Biochemist: How does the starting antibody Fv sit on its target, a cupin domain protein from Propionibacterium?

Target: MGDGQTTRTENVVRTGIVAELPLVAESIVSRILVDNDLLQVTQFTFGAGQTLSEHTSSRAAVVQVLEGELVFRLNGEDNLLRAGDCLYMAPDTPHSVRAETDCRMALVLVDPQG

Starting design: VH: QVQLQESGPGLVKPSETLSLTCTVSGFTRDDDLDHWVRQAPGKGLEWLGVIFFFGQTRYNTPFTSRLTISVDTSKNQFSLKLSSVTAADTAVYYCARASRNYFEHWGQGTLVTVSS VL: EIVLTQSPDFQSVTPKEKVTITCRASQSVGSSLHWYQQKPDQSPKLLIKHANQLVSGIPSRFSGSGSGTDFTLTINSLEAEDAATYYCQQSFGRPLTFGQGTKLEIK

Structure prediction before any mutation:
């Protein structure tokens, strides 16, 4: 069980995350899986109906939906994502998220300057 | 634009808990992370820890048993508690904000003296 | 823990001269090395990020160079207002660490 804190030159293997990060009704739960000066990987669970209000990031972002359905609003446009779908968000793109079902997603934040 | 301001008692007795609050105003992104850094008189800068957007924390190794960083989003504040202080904890304490672990914004600093 | 060692600890310099401050890391930090200026009784101020990227609003007389373990902050034509203590800081790994500082005074 690691805390995700390593240098960018160290390999990281994380297993058993589904058991460590359960779905919780009416909640958003998250865990940082990898964290170094190049990138951060975080996994989230959302109870159905949960939202993250509009915000931005100065990093580029990749979202991978692992279970269920999420709506991402990007620059005012809604995008429904299901398990297996992928989203790239450029730095500073305003976005918000709403879980349509219980769901799980992975978020990778990458420093655009490497 | 982004402003940080430390507040709290300037004098703490040995063995007690040092408690500080940082009030943040201005724009915040989800990768804007809040840190505590300190500087003993006449000495260099020492990183204490960070709190992430969703509330996870990371602490510098010597402080893992004594340090708690927490956030109160309703007041735009985050806090430092350092337990069991000694004279070695006398320092100027800064809150600071970084998006990429380099510190773009700093509070003014507040001196905390640990003395009987 | 990554230790940063600055050189010199102290330097007394004449205005208009070129000043060079070095920072050596105990292991490679890539380009994840940053420089700060701290004047007496003030908070640190970020000057250079990612080894060589000048922060907006910082005078162009400041520059940074290096990668890996050896880094340099340069002030090409020192101004009186540049009297301060300078720190390097690495962000390659946690804990984040600072150099011990280099104090510059004006002759």
């Amino acid at each position: 069980m690691g805390d995700g804190q390593t240098t960018r030159t160290e390999n990281v293997v994380r297993t058993g995350i589904v058991a460590e990060l359960p779905l919780v009704a009416e909640s958003i739960v998250s865990r940082i899986l990898v964290d170094n000066d190049l990138l951060q990987v975080t996994q989230f669970t959302f109870g159905a109906g949960q939202t993250l209000s509009e915000h931005t990031s100065s990093r580029a972002a990749v979202v991978q939906v692992l279970e269920g359905e999420l709506v991402f609003r990007l620059n005012g446009e809604d995008n429904l994502l299901r398990a297996g779908d992928c989203l790239y968000m450029a730095p500073d793109t305003p976005h918000s998220v709403r879980a349509e079902t219980d769901c799980r997603m992975a978020l990778v934040l990458v420093d655009p300057q490497g | 634009q982004v402003q940080l301001q430390e507040s709290g008692p300037g004098l703490v007795k040995p063995s007690e808990t040092l408690s500080l609050t940082c009030t943040v105003s201005g724009f915040t992104r989800d990768d804007d992370l809040d840190h505590w850094v300190r500087q003993a008189p006449g000495k260099g800068l020492e990183w204490l820890g960070v709190i992430f957007f969703f509330g996870q924390t990371r602490y510098n190794t010597p402080f893992t048993s004594r340090l708690t960083i927490s956030v109160d989003t309703s007041k735009n504040q985050f806090s430092l508690k350092l337990s069991s202080v000694t004279a070695a904890d006398t320092a100027v304490y800064y809150c600071a904000r970084a998006s990429r672990n380099y510190f773009e914004h700093w509070g003014q600093g507040t001196l905390v003296t640990v003395s009987s | 823990e990554i230790v940063l060692t600055q050189s010199p600890d102290f330097q007394s310099v004449t205005p208009k001269e070129k000043v060079t401050i070095t920072c050596r890391a105990s292991q490679s930090v890539g380009s994840s090395l940053h420089w700060y200026q701290q004047k007496p009784d003030q908070s640190p101020k970020l000057l250079i990020k990612h080894a060589n990227q000048l922060v907006s609003g910082i005078p162009s007389r400041f520059s940074g160079s290096g990668s890996g373990t050896d880094f340099t902050l340069t002030i090409n034509s020192l101004e009186a207002e540049d009297a301060a203590t300078y720190y390097c800081q690495q962000s390659f790994g946690r804990p984040l660490t600072f150099g011990q500082g280099t104090k510059l005074e004006i002759k």

Structural biologist: The VH loops cover target H55 through R59 and a hydrophobic strand surface including I32, F44 and L52. VL meets the target's N-terminal loop and its acidic D35 and D37. Numbering is sequential along each chain, and antibody positions are marked VH or VL. All structures and outcomes here are computed predictions, plausible but untested by experiment.

Biochemist: With that as the baseline, what does VL S32->E/F92->L do?

Structural biologist: VL S32 hydrogen-bonds to target D37, and VL F92 rests against target T7 and R8. The design ranks lower. It has no reliable pose, though a glutamate might be repelled by D37, and leucine might fit the loop less well. Either replacement could be responsible.

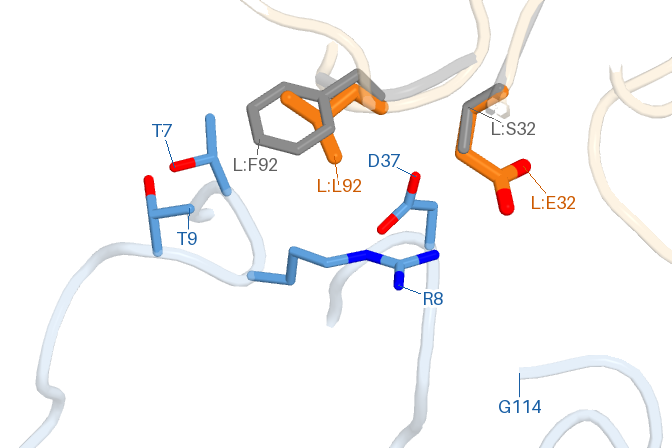
VL S32->E/F92->L is overlaid on the baseline pose near target T7, R8 and D37, with old side chains gray, new ones orange and target residues blue. In every panel, a dashed line is a polar contact in that particular model; only those that persist from model to model count as bonds in the text.

Biochemist: What about VH R100->H/VL R94->Y?

Structural biologist: VH R100 forms a salt bridge with target D111 and hydrogen-bonds to S58, while VL R94 pairs with target D35 and touches Q5. Replacing both is predicted to weaken binding. The new contacts are uncertain, but both acids probably lose a charged partner, and I can't separate the effects.

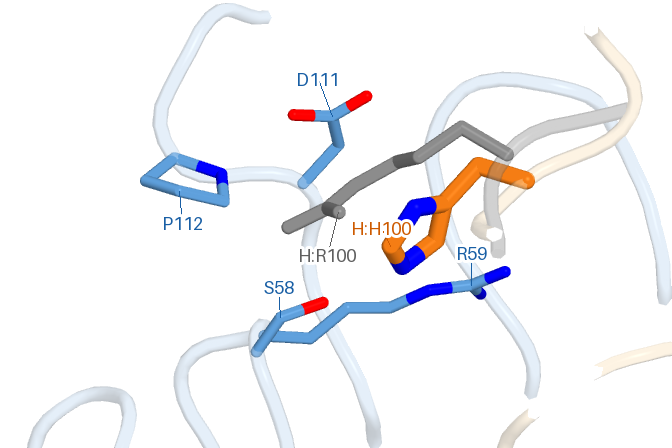
VH R100->H is overlaid on the baseline pose beside target S58, R59 and D111.

Biochemist: And VH R29->Y/Q56->L?

Structural biologist: VH R29 lies along target T56 and S58 and pairs with D92. VH Q56 hydrogen-bonds to target S30 and touches I32. This design scores below the baseline, without a dependable pose. Losing arginine's particular fit, glutamine's hydrogen-bonding amide, or both could account for that.

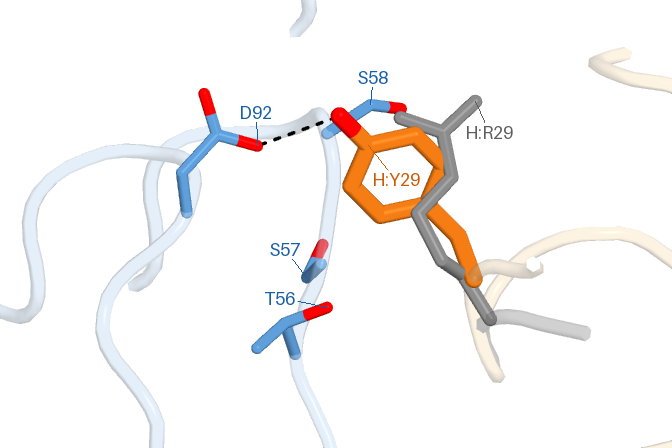
VH R29->Y is shown with target T56, S58 and D92.

Biochemist: How does VH F54->H fare?

Structural biologist: The phenylalanine nestles against target F44 and L52, and the replacement is expected to hurt. I can't place the histidine with confidence, but a smaller, more polar ring is probably a poorer partner for those hydrophobic side chains.

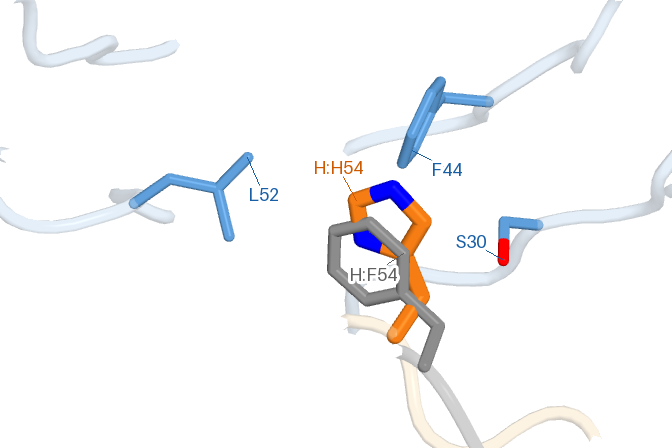
VH F54->H appears beside target S30, F44 and L52.

Biochemist: What happens with VL F92->S?

Structural biologist: That removes the ring lying against target T7 and R8, and the design ranks lower. Its geometry is unsettled, though serine presumably covers too little of the loop to stand in for phenylalanine.

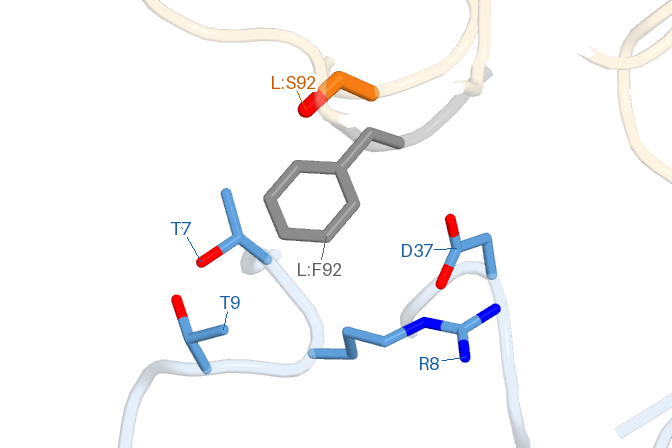
VL F92->S is shown with target T7, R8 and T9.

Biochemist: And VH R29->T by itself?

Structural biologist: Giving up the arginine that meets target T56, S58 and D92 is predicted to weaken binding. No trustworthy pose emerges. Threonine is short, branched and neutral, so it probably reproduces neither arginine's reach nor its interactions.

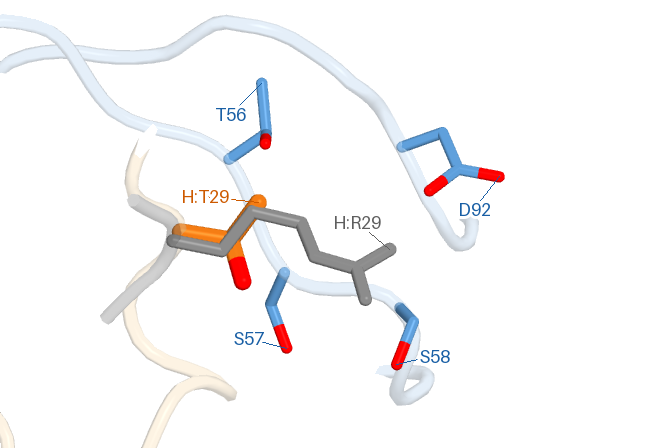
VH R29->T appears near target T56, S58 and D92.

Biochemist: What does VH S99->D do?

Structural biologist: The serine hydrogen-bonds to target R59 through its own backbone. The design ranks about level with the baseline, which stays unchanged. Aspartate bonds to target S58 instead, VH F52 gains contact with target Q40, and VH R100 loses its close fit against S58. These gains and losses may simply cancel.

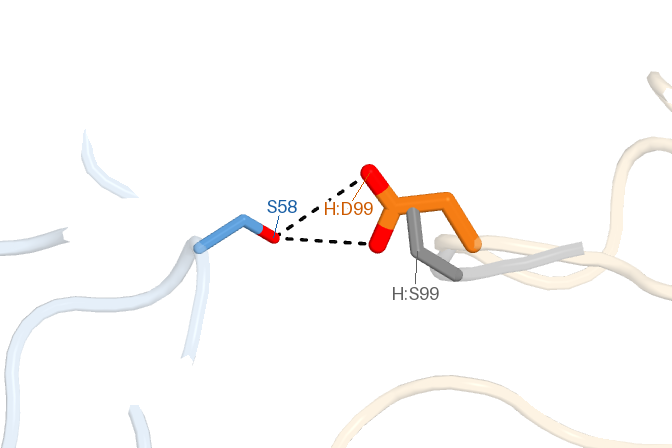
VH S99->D is shown beside target S58.

Biochemist: How about VH F54->R?

Structural biologist: This exchanges the ring touching target F44 and L52 for a long, charged side chain. It scores below the baseline. The arrangement is uncertain, but burying a charge against a hydrophobic patch would cost favorable interactions with water.

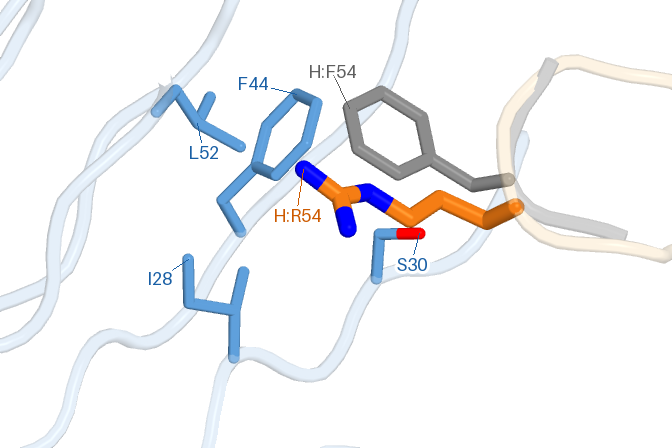
VH F54->R appears with target I28, F44 and L52.

Biochemist: And VL F92->Y?

Structural biologist: The ring against target T7 and R8 gains a hydroxyl, which is expected to hurt. Without a reliable pose, contacts can't explain why. Perhaps the site lacks room or a partner for the hydroxyl, since being aromatic seems insufficient.

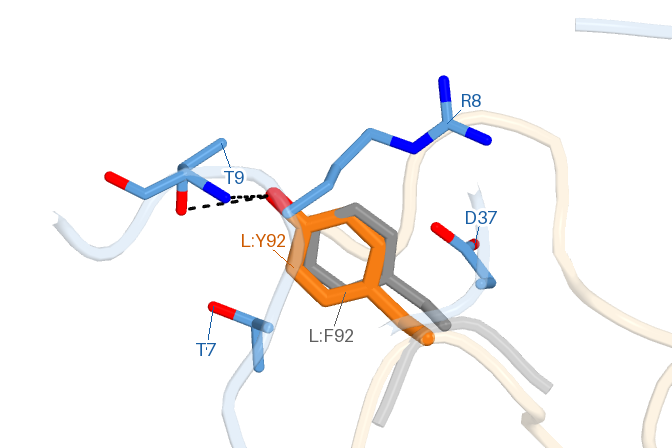
VL F92->Y is shown near target T7, R8 and T9.

Biochemist: What comes of VH F54->I?

Structural biologist: The partner of target F44 and L52 becomes a branched aliphatic residue, and the design ranks lower. Its contacts are unresolved. Together with histidine and arginine, this suggests that the patch prefers phenylalanine's broad, flat shape as well as its hydrophobicity.

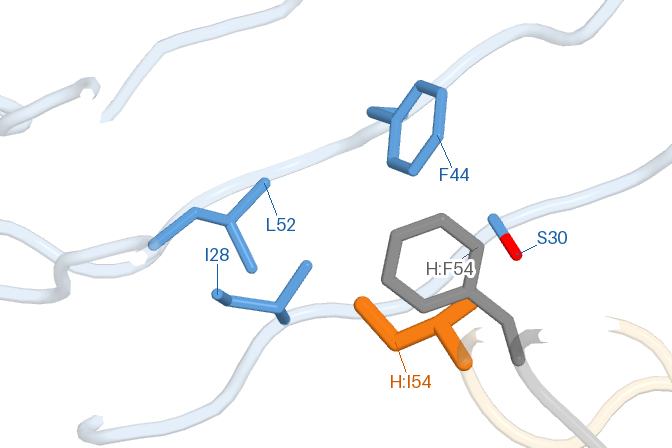
VH F54->I appears beside target I28, F44 and L52.

Biochemist: What about VH D30->I?

Structural biologist: The aspartate touches and hydrogen-bonds to target H55, while its backbone bonds to that of target T56. The replacement is predicted to strengthen binding, and this design becomes the baseline. Isoleucine keeps the backbone bond and lies against both H55 and S57, although the hydrogen bond to H55 goes and VH R100 loses its packing with target S58. Nonpolar coverage apparently suits this spot better than a carboxylate.

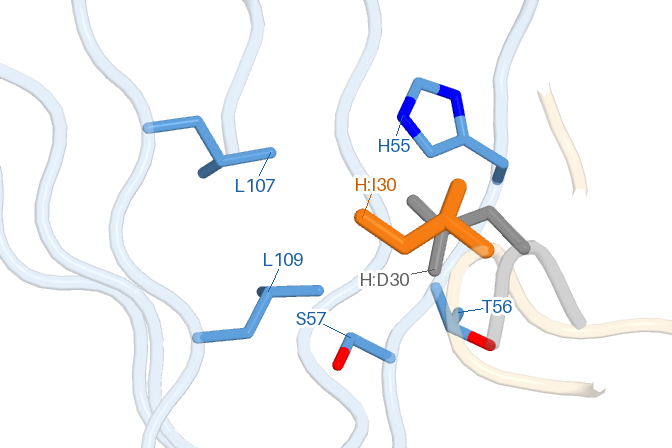
VH D30->I is shown with target H55, T56, S57, L107 and L109.

Biochemist: From there, what does VL F92->R do?

Structural biologist: In this baseline the ring contacts target T7, R8 and T9. The design scores far below it and has no dependable pose. Losing phenylalanine's fit probably matters, as with the other replacements here, and repulsion from target R8 may add to the cost.

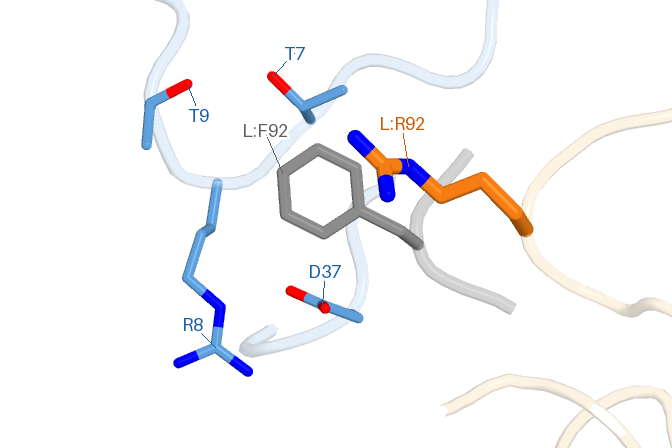
VL F92->R appears near target T7, R8 and T9.

Biochemist: And VH N101->R?

Structural biologist: The asparagine makes no consistent contact with the target. This design ranks higher and becomes the baseline, retaining VH I30. Arginine forms a salt bridge with target D35, hydrogen-bonds to the backbone of N36 and lies against N36 and D37. Its length and charge probably let it reach an acidic patch that asparagine left unused. Elsewhere, VH R100 settles back against target S58, and VH Q56 loses its bond to the target S30 side chain.

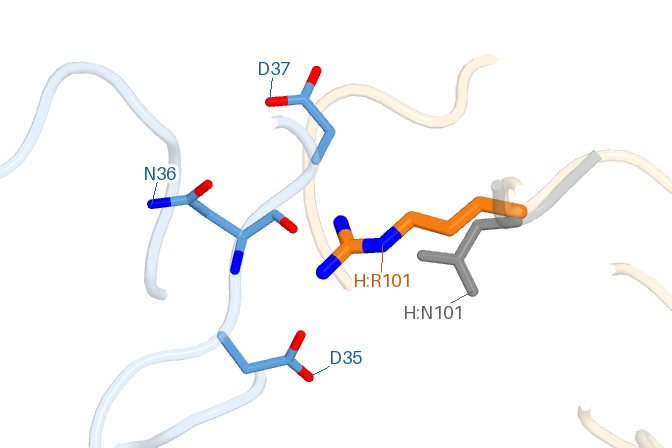
VH N101->R is shown beside target D35, N36 and D37.

Biochemist: How does VH R29->K compare?

Structural biologist: Here the arginine touches target S58 and pairs with D92. Lysine is expected to hurt. It keeps the salt bridge but rests against target T56 instead of S58, while VH R101 gains a bond to the target D35 backbone. Charge alone therefore seems insufficient, and arginine's flat, branched tip may supply a fit that lysine, threonine and tyrosine lack.

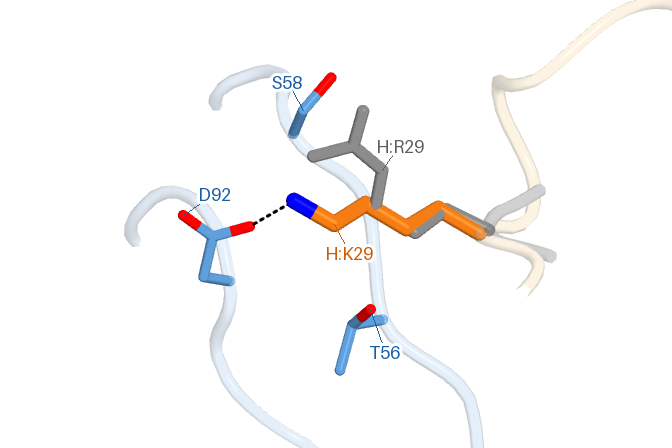
VH R29->K appears with target T56, S58 and D92.

Biochemist: What happens with VH F27->A/VL R94->N?

Structural biologist: VH F27 has no lasting target contact, while VL R94 forms a salt bridge with target D35. The pair is predicted to weaken binding. Asparagine touches target Q5 but loses the bridge, alanine makes no regular contact, and VH R101 loses its bond to the target N36 backbone. The missing charge is a plausible cause, but removing the ring could also unsettle its own VH loop.

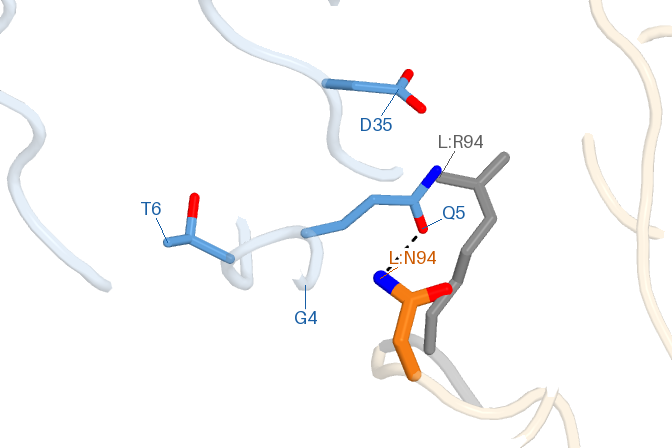
VL R94->N is shown near target Q5 and D35.

Biochemist: And VH L33->E/Q56->N?

Structural biologist: VH L33 doesn't consistently engage the target, while VH Q56 bonds to the target S30 backbone and touches I32. The design scores above the baseline and takes its place. Glutamate forms a salt bridge with target R59, and asparagine bonds to the S30 side chain while staying against I32. VH D31 also gains contact with target R59, and VH F53 with target H55. Pairing R59 with an acid is an appealing explanation, but neither replacement is assessed alone.

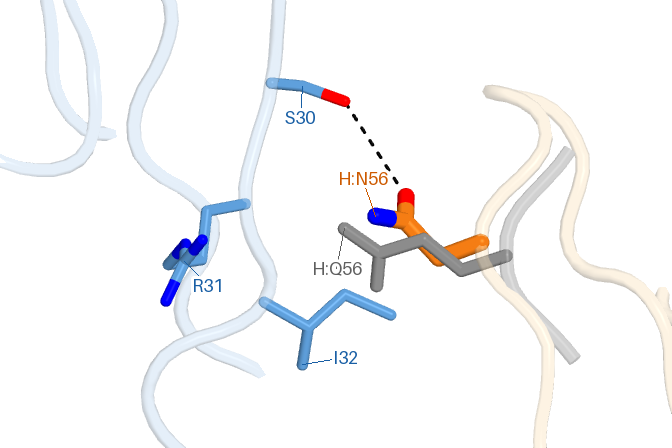
VH Q56->N appears beside target S30, R31 and I32.

Biochemist: Which design ranks highest overall?

Structural biologist: The one carrying VH D30->I/L33->E/Q56->N/N101->R, with VL unchanged. It ranks far above the start, and its interface is predicted with confidence.

Its sequence: VH: QVQLQESGPGLVKPSETLSLTCTVSGFTRIDDEDHWVRQAPGKGLEWLGVIFFFGNTRYNTPFTSRLTISVDTSKNQFSLKLSSVTAADTAVYYCARASRRYFEHWGQGTLVTVSS VL: EIVLTQSPDFQSVTPKEKVTITCRASQSVGSSLHWYQQKPDQSPKLLIKHANQLVSGIPSRFSGSGSGTDFTLTINSLEAEDAATYYCQQSFGRPLTFGQGTKLEIK

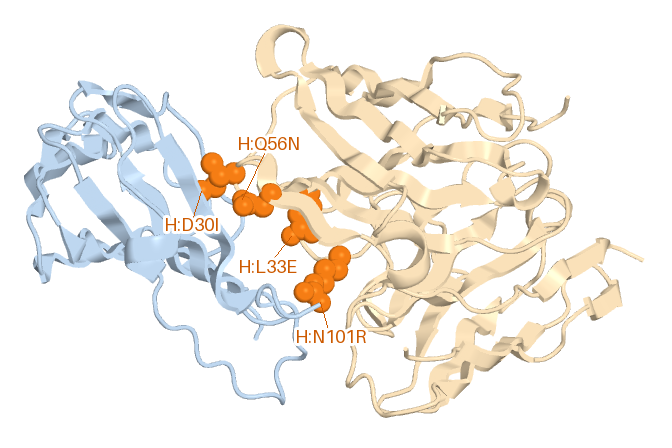
The whole final complex shows the target in pale blue and the binder in pale orange, with side chains that differ from the start as orange spheres.

Biochemist: So what does this target want from a binder?

Structural biologist: The predictions favor well-fitted nonpolar side chains alongside complementary charges. They prefer phenylalanine at VH 54 against target F44 and L52, phenylalanine at VL 92 against target T7 and R8, and isoleucine at VH 30 against target H55 and S57.

Arginine suits VH 101 and VL 94 beside target D35, VH 100 beside target D111, and VH 29 along target T56 and S58, even though that residue's bridge to target D92 is absent from the final model. Acids at VH 31 and 33 meet target R59, and an amide at VH 56 meets target S30. The evidence for VH 33, 56 and 100 and VL 94 comes from paired replacements, and that for VH 31 from contacts alone.

The predictions argue against exchanging either of those phenylalanines, even for another ring, and against giving up the interface arginines. At VH 29, even lysine is expected to fall short.